# Shaping a minibinder for protein phosphatase methylesterase 1

The target is protein phosphatase methylesterase 1 from Neoptera, possibly a single domain of it: MSHIGKFGLLGGNFKKPPQRKTRLNRSYEELSPISWRNYFEHKRVVDLDGNKFTTYSLGNVESVLIVLLHGGGFNALTWSLFAKHLVKQCECQVLAIDLRGHGNSFTIDDTDLSMATFTNDVISLLRKLYPDKMPSIVLMGHSLGGAIAVNVASMAESDLPIIGLVVIDVVEGSAMESLASMQSFLRSRPKSFKSLKDAISWGMGNGHIKNEESARVSIPGQIKNVTTGKLGTDEIEDPLINTQELTEPIDQTQYSSIDSIKEDEEEFGPSSFSIEKPLGNYTWRIDLCKTEKHWPGWFQGLSKKFLSIHAQKLLLLANIDRMDKDLTVGQMQGKFEMQVLARVGHAVQEDDPDKVASILSNFLVRNKFTNPTSEFVRILPGC

The starting design is a minibinder of 63 residues: SVLDELKAMGLSEEEFQFAEEILDFLLANGLFVDDDEDDEGRITRKEFIEYIRRFRDYWRRQQ

Modelled complex:
Amino acid sequence: MSHIGKFGLLGGNFKKPPQRKTRLNRSYEELSPISWRNYFEHKRVVDLDGNKFTTYSLGNVESVLIVLLHGGGFNALTWSLFAKHLVKQCECQVLAIDLRGHGNSFTIDDTDLSMATFTNDVISLLRKLYPDKMPSIVLMGHSLGGAIAVNVASMAESDLPIIGLVVIDVVEGSAMESLASMQSFLRSRPKSFKSLKDAISWGMGNGHIKNEESARVSIPGQIKNVTTGKLGTDEIEDPLINTQELTEPIDQTQYSSIDSIKEDEEEFGPSSFSIEKPLGNYTWRIDLCKTEKHWPGWFQGLSKKFLSIHAQKLLLLANIDRMDKDLTVGQMQGKFEMQVLARVGHAVQEDDPDKVASILSNFLVRNKFTNPTSEFVRILPGC
Amino acid sequence: SVLDELKAMGLSEEEFQFAEEILDFLLANGLFVDDDEDDEGRITRKEFIEYIRRFRDYWRRQQ
């Protein structure tokens, strides 16, 4: 039982955001899904001996490569707004990866979510994509993806040209402490959604993603159609299905309760019939509850591994209370830069993508990994 | 003399208290040397004071 606050800043009071129920209003019609094509130039499926990984890329292929690794239950499109902002500010390219069991990546064994397997997947993917001349690499990861980035660097720093390491909102001490509550959180989520709009509305109303535009592009990649098995992002690209589902009128409240709807809704639905919610049209792409056996192995030893890596390091936090004593000592020794972002939740890169892009572009330019563009926005370094 | 340097920094009461808590933590764990240099990977006085200055400047920007 340690009090991380003894060494931390009095940060924001982000502990649990207020629940905001989005009701029928004009903004609901603007919660239509957004295609990845607005943010990335290329989508590729890479086959590693039958394991198929989807990647998204953007930027200058002659420049430093930012490898983007999402958190558990997210997908590569979590990086969409960030990536677009980043390439405007400095010369770089991004590769956003749908990890094993996530998004549009489908492997022979989507249940093997050990850190060793994630690490090998990323290393193998990079070697497959860049067999001749691999660009200098900055690994950047959110939550679980941050832990993966640390482990990739730890294993392959002598083999691969890894010059930078960026970790978002994961620290060993607080991650290990939060595991007990993670099952409860995952079980409290809806089991299904009736539409892509309903899933987007729920994600915003519960504070999981505070940025509307980001939620509209990334949340469809977290859910799949129960009937077809098709990921929500793939449905957006299908003109027949996309057109019909996205234009249907609105009732965001259907998700959490059974409400009467429509023209013949002069009568209100009887309250006594809601013993069990019916399965909707969409469910989660991955059942994270079933991955619980892997969770300790994702984060155990993370702080020491992070500090042992020689690449230039950046840690982004939504709350200073996530720091532990090993990281505090390493920070004092100048082993990494830390930035705390105000008014963001755990999905830092989605909630304030412009600020994250400015922080990263400044990190890259200060370390001489790349050159700024005319749109570069200078900010002061972190602590 | 590390306390003398802290007092000279113009810290608020809250900032000074945090600095003392950090120093107490370092001392309790054998991680501090009250010298400007150390080959052993401990936190030197110079490193500690520079860190507290960075922390103060960063924290005040967040206010």
């Amino acid at each position: 039982m340690s009090h991380i606050g003894k060494f931390g800043l009095l940060g924001g009071n982000f502990k649990k955001p207020p629940q905001r129920k989005t009701r029928l209003n004009r903004s609901y019609e603007e919660l239509s899904p957004i295609s990845w094509r607005n943010y990335f130039e290329h989508k590729r499926v890479v086959d590693l001996d039958g394991n198929k990984f989807t990647t998204y890329s953007l930027g200058n292929v002659e420049s430093v490569l930012i490898v983007l690794l999402h958190g558990g239950g997210f997908n590569a499109l979590t990086w969409s707004l960030f990536a677009k902002h980043l390439v405007k500010q400095c010369e770089c390219q991004v590769l956003a990866i749908d990890l094993r069991g996530h998004g549009n990546s489908f492997t022979i064994d989507d249940t093997d979510l050990s850190m060793a397997t994630f690490t090998n997947d990323v290393i193998s993917l990079l070697r497959k994509l860049y067999p001749d001349k691999m660009p200098s690499i900055v690994l950047m990861g959110h939550s679980l993806g941050g832990a993966i980035a640390v482990n990739v660097a730890s294993m392959a720093e002598s083999d691969l040209p890894i010059i930078g390491l960026v970790v978002i909102d994961v620290v060993e001490g607080s991650a290990m402490e939060s595991l007990a509550s993670m099952q409860s959180f995952l079980r409290s989520r809806p089991k299904s959604f009736k539409s892509l709009k309903d899933a987007i509305s729920w994600g915003m109303g519960n504070g999981h993603i505070k940025n509307e535009e980001s939620a509209r592009v990334s949340i469809p990649g977290q859910i799949k159609n129960v009937t077809t098995g098709k990921l929500g992002t793939d449905e957006i690209e299908d003109p027949l299905i996309n057109t019909q589902e996205l234009t249907e009128p609105i009732d965001q409240t259907q998700y959490s309760s059974i409400d009467s709807i429509k023209e013949d809704e002069e009568e209100f639905g009887p309250s006594s019939f809601s013993i069990e919610k019916p399965l909707g049209n969409y469910t989660w792409r991955i059942d994270l509850c079933k991955t619980e056996k892997h969770w300790p192995g994702w984060f155990q030893g993370l702080s020491k591994k992070f500090l042992s890596i020689h690449a230039q390091k950046l840690l982004l936090l939504a709350n200073i209370d996530r720091m532990d004593k090993d990281l505090t000592v390493g920070q004092m020794q100048g082993k990494f830069e830390m930035q705390v972002l105000a008014r963001v939740g755990h999905a830092v890169q989605e909630d304030d993508p412009d600020k994250v892009a400015s922080i990263l572009s400044n990190f890259l330019v200060r370390n001489k990994f790349t050159n700024p563009t005319s749109e570069f926005v200078r900010i002061l370094p972190g602590c | 003399s590390v306390l003398d340097e802290l007092k000279a920094m113009g810290l608020s009461e809250e900032e000074f208290q945090f600095a003392e808590e950090i120093l107490d933590f370092l001392l309790a764990n054998g991680l501090f040397v009250d010298d400007d240099e150390d080959d052993e990977g401990r936190i030197t006085r110079k490193e500690f004071i520079e860190y507290i200055r960075r922390f103060r400047d960063y924290w005040r920007r967040q206010q």

The site centers on a helical stretch of the target carrying K325, V329, Q331, M332 and Q333, with the target's tail, L380 to C383, nearby. The binder meets it with helix 2, helix 3 and the loop between them. All structures and outcomes here are computed predictions, not experimental measurements. Each candidate is compared with the parent, meaning the best design so far.

## The two contact helices

What does I22→Q + F25→W do to helix 2? In the parent, I22 rests against target M332 and F25 against target K325. The candidate is a better predicted binder and becomes the parent.

Q22 keeps target M332 and adds H3, while W25 spreads across target H3, K325, T328 and V329. The binder shifts, gaining hydrogen bonds from N29 to target K325 and from R54 to the backbone of target M332, while losing those made by Y51 and Y58. The larger ring plausibly covers more of the target helix, though the mutations share the credit.

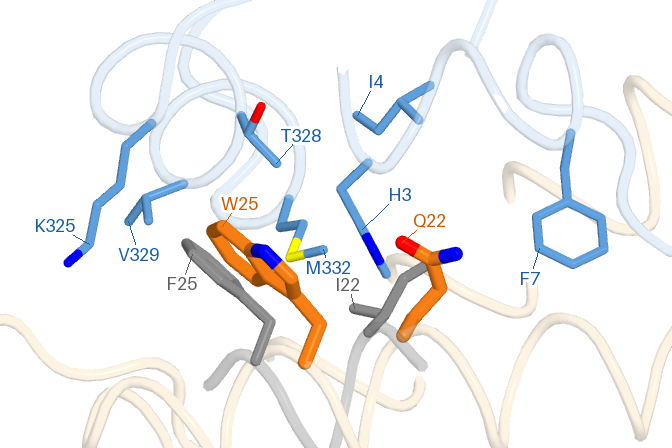
I22→Q + F25→W near target H3, K325, T328 and M332, with old side chains gray, new ones orange and target residues blue. Throughout, dashed lines are the polar contacts of just the one model drawn; the text counts only contacts that most of the models share.

How does F18→H + E47→D + F55→L fare? F18 on helix 2 leans on target F7. On helix 3, E47 grazes target M332 and Q333, and F55 grazes target C383. This candidate ranks worse. L55 sits closer to target C383 and D47 stays marginal, but H18 hardly reaches target F7. A weakened aromatic contact may be the cost.

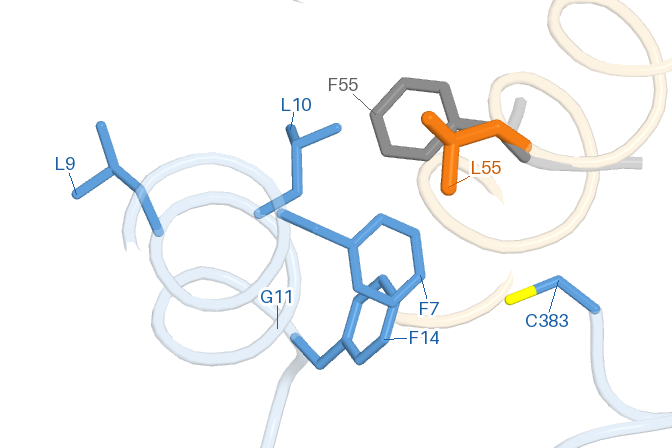
F55→L beside target F7, L10 and C383.

What about E14→R + R54→E + R61→Q? E14 on helix 2 has no stable partner. On helix 3, R54 hydrogen-bonds to the backbone of target Q331 and M332, while R61 touches target L380 and bonds to the backbone of P381. The candidate comes out far behind in the prediction.

R14 only brushes target G12, E54 skims target C383, and Q61 keeps just target L380. Arginine can donate hydrogen bonds to backbone carbonyls and glutamate cannot, which makes position 54 a likely contributor.

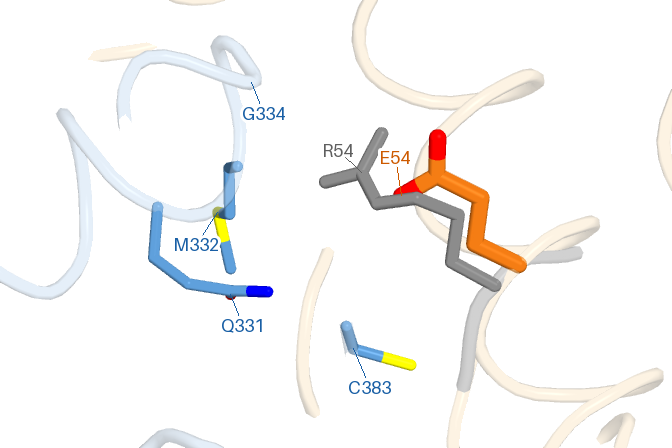
R54→E near target Q331, M332 and C383.

## The connecting loop and helix 3

Does I43→V, one carbon shorter, make a difference? Loop residue I43 lies against target V329 and Q333. The predicted effect is positive, and V43 is carried forward. Valine nestles against target V329 and M332, and binder D39 and R42 gain backbone hydrogen bonds to target Q333. The smaller side chain may let the loop settle closer.

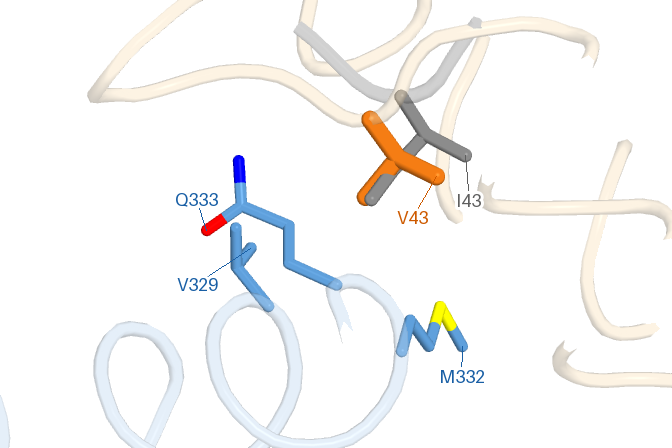
I43→V beside target V329, M332 and Q333.

What follows from Y58→H + R61→E, near the end of helix 3? Y58 contacts target L9, G382 and C383, and R61 contacts target L380. The ranking is about the same, so the parent stays. H58 retains only target C383, and E61 still meets target L380. This edge seems to tolerate a smaller ring and even a reversed charge.

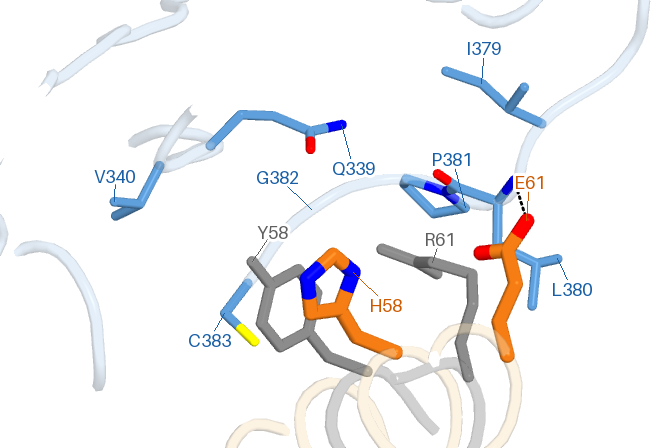
Y58→H + R61→E along target L380, G382 and C383.

How does helix 3 take Y51→W + F55→L? Y51 sits on target M332, and F55 on target F7 and C383. The result is a poorer predicted binder.

W51 adds target I4 and Q331, L55 trades target F7 for L10, and binder W59 gains a hydrogen bond to the backbone of target L9. Binder Q22, however, loses target M332. The bulky W51 may disturb the fit there, or leucine may replace the ring at 55 poorly. Both candidates with L55 fall behind, but neither isolates it.

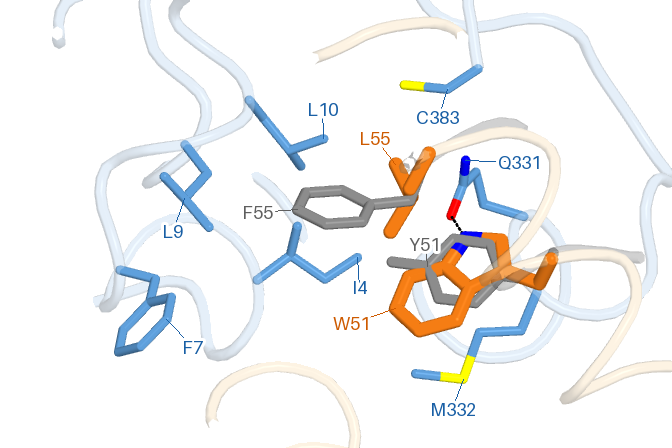
Y51→W + F55→L among target I4, F7, L10 and M332.

## Around the target helix

What happens with Q22→I + D39→N? Q22 touches target H3 and M332, and D39 in the loop makes a backbone hydrogen bond to target Q333. The predicted effect is negative. The restored isoleucine meets only target M332, and N39 has no lasting contact. Losing either the histidine contact or the loop's bond could account for this.

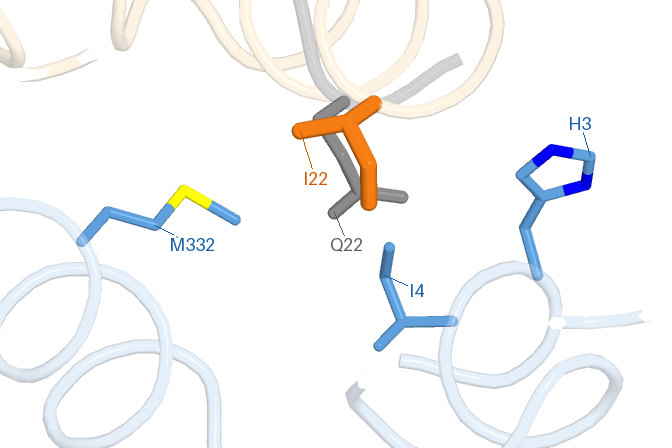
Q22→I near target H3, I4 and M332.

Where does W25→S + L26→I + R61→F land? W25 covers target H3, K325 and T328, L26 touches target M332, and R61 touches target L380. It ranks roughly level with the parent and is not kept.

I26 and F61 hold the same partners, but S25 only grazes target L10, and binder N29 loses its bond to target K325. The binder repositions, bringing E14 and F55 onto target I4 and F48 onto target M332. These new contacts may offset the missing ring.

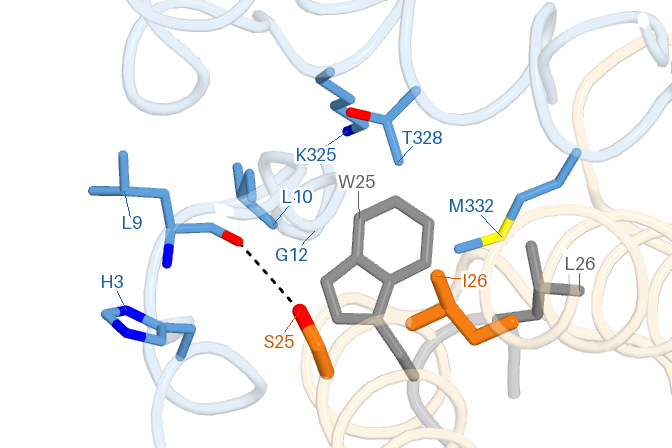
W25→S + L26→I near target H3, L10, K325 and M332.

And E40→V + R54→Q + R61→K? Loop residue E40 lightly touches target Q333 and K335, R54 bonds to the backbone of target Q331, and R61 rests on target L380. This is a far poorer predicted binder.

The pose moves, V40 has no stable contact and Q54 merely brushes target C383, while K61 keeps target L380. Suspicion again falls on position 54. Glutamine can donate hydrogen bonds, but it probably lacks the reach or charge needed here.

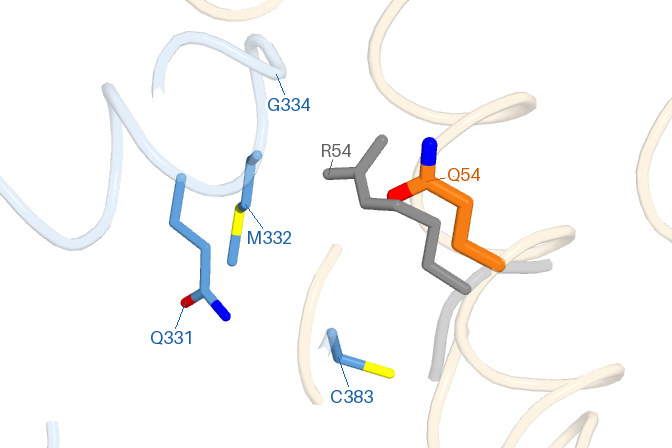
R54→Q near target Q331, M332 and C383.

## The ends of helix 3 and the neighboring loop

What does W59→R do alone? W59 on helix 3 lies against target F7. The prediction is essentially unchanged, and the parent stands. R59 finds no steady partner, while binder Y58 picks up target F14. The tryptophan's contact appears dispensable, or at least replaceable.

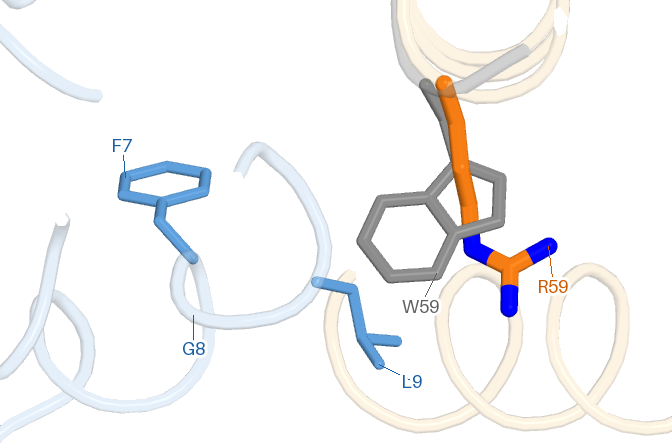
W59→R beside target F7, G8 and L9.

How does F32→Y + E47→Q + R61→A compare? F32 in the loop has no regular contact, E47 lies against target Q333, and R61 against target L380. The candidate comes out ahead in the prediction, and all three mutations enter the parent.

Y32 still has no partner, Q47 stays on target Q333, and A61 scarcely reaches target L380. A neutral amide might suit the target's glutamine better than a charged group, but the contacts do not explain the gain.

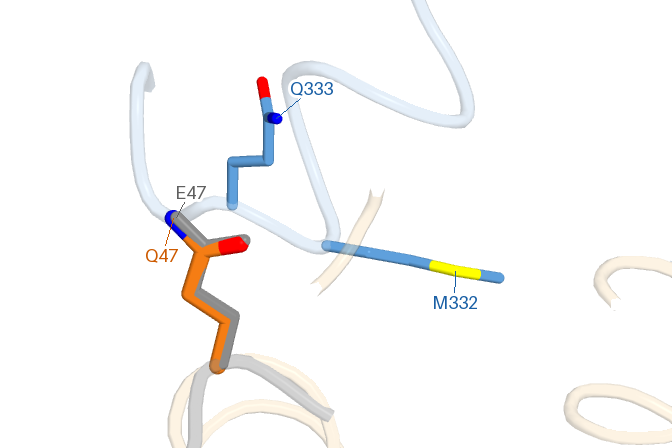
E47→Q beside target M332 and Q333.

What comes of Q47→E + W59→R + A61→R? Q47 contacts target Q333, while W59 and A61 only skim target F7 and L380, respectively. The candidate ranks worse.

In a shifted pose, E47 still meets target Q333, R61 regains target L380, and R59 loses contact. Since W59→R was neutral earlier, the reversions are the likelier cause. That hints that Q47, A61 or both matter more than Y32.

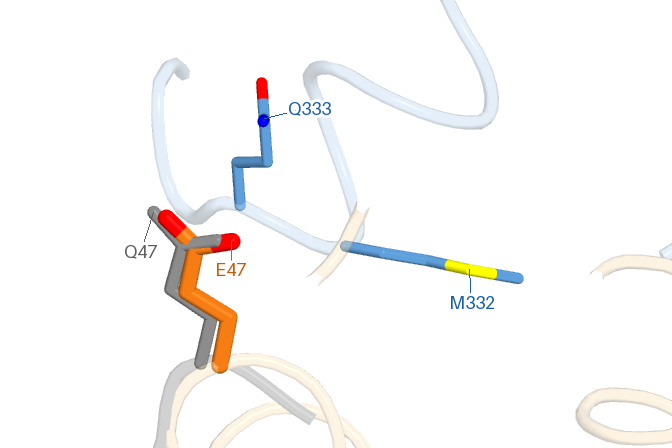
Q47→E beside target M332 and Q333.

How does the loop respond to V43→R? V43 is tucked against target V329 and M332. The predicted effect is strongly negative. The binder can no longer be placed reliably, so there are no new contacts to read. A long, charged side chain probably cannot fit this hydrophobic spot, where even isoleucine ranks below valine.

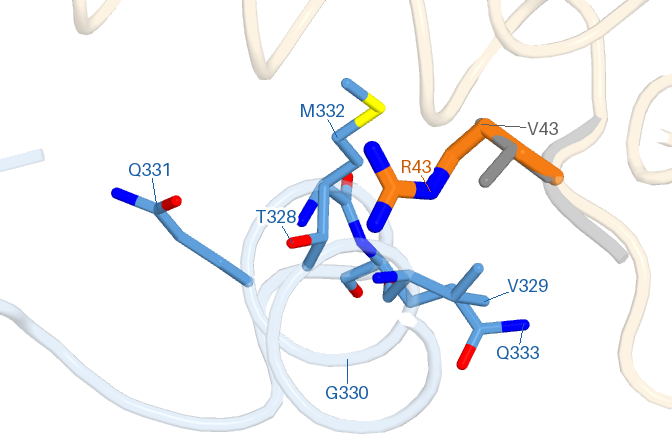
V43→R, laid onto the parent's pose, near target V329, M332 and Q333.

## What this target wants

The best design carries I22→Q + F25→W + F32→Y + I43→V + E47→Q + R61→A. It is a far better predicted binder than the start, with a confidently modelled interface.

Its sequence is: SVLDELKAMGLSEEEFQFAEEQLDWLLANGLYVDDDEDDEGRVTRKQFIEYIRRFRDYWRAQQ

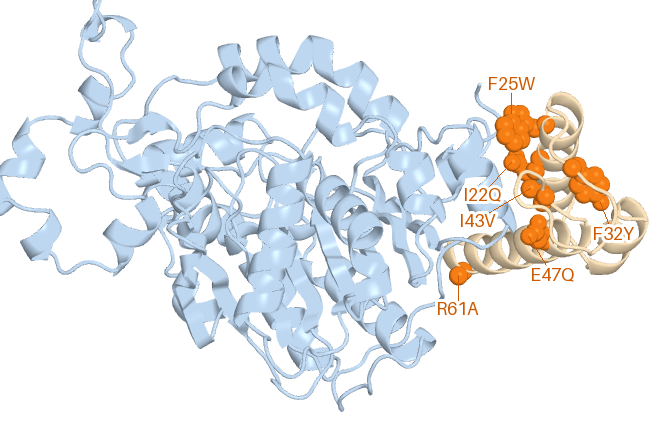
The whole final complex, with the target pale blue, the binder pale orange and side chains that differ from the start as orange spheres.

The predictions favor hydrophobic cover for target V329 and M332, supplied by binder L26, L31, V43 and Y51. Position 43 gives the cleanest lesson: a small, branched, nonpolar side chain does best, apparently letting the loop backbone bond to target Q333. They also favor arginine at 54, bonded to the backbone of target Q331. Both candidates that replace it fall far behind, although each carries other mutations.

Around this center, the favored design pairs a polar Q22 with a broad W25, bonds N29 to target K325, and sets a neutral Q47 against target Q333. Its aromatic F18 and F55 cover target F7 and L10. Binder positions 58, 59 and 61 look more forgiving, and the loss of W25 can be tolerated alongside other changes.

The predictions argue against a long, charged residue at 43 and against giving up R54. More tentatively, they disfavor the combinations that replace the phenylalanines at 18 and 55, enlarge Y51, or remove Q22 and D39.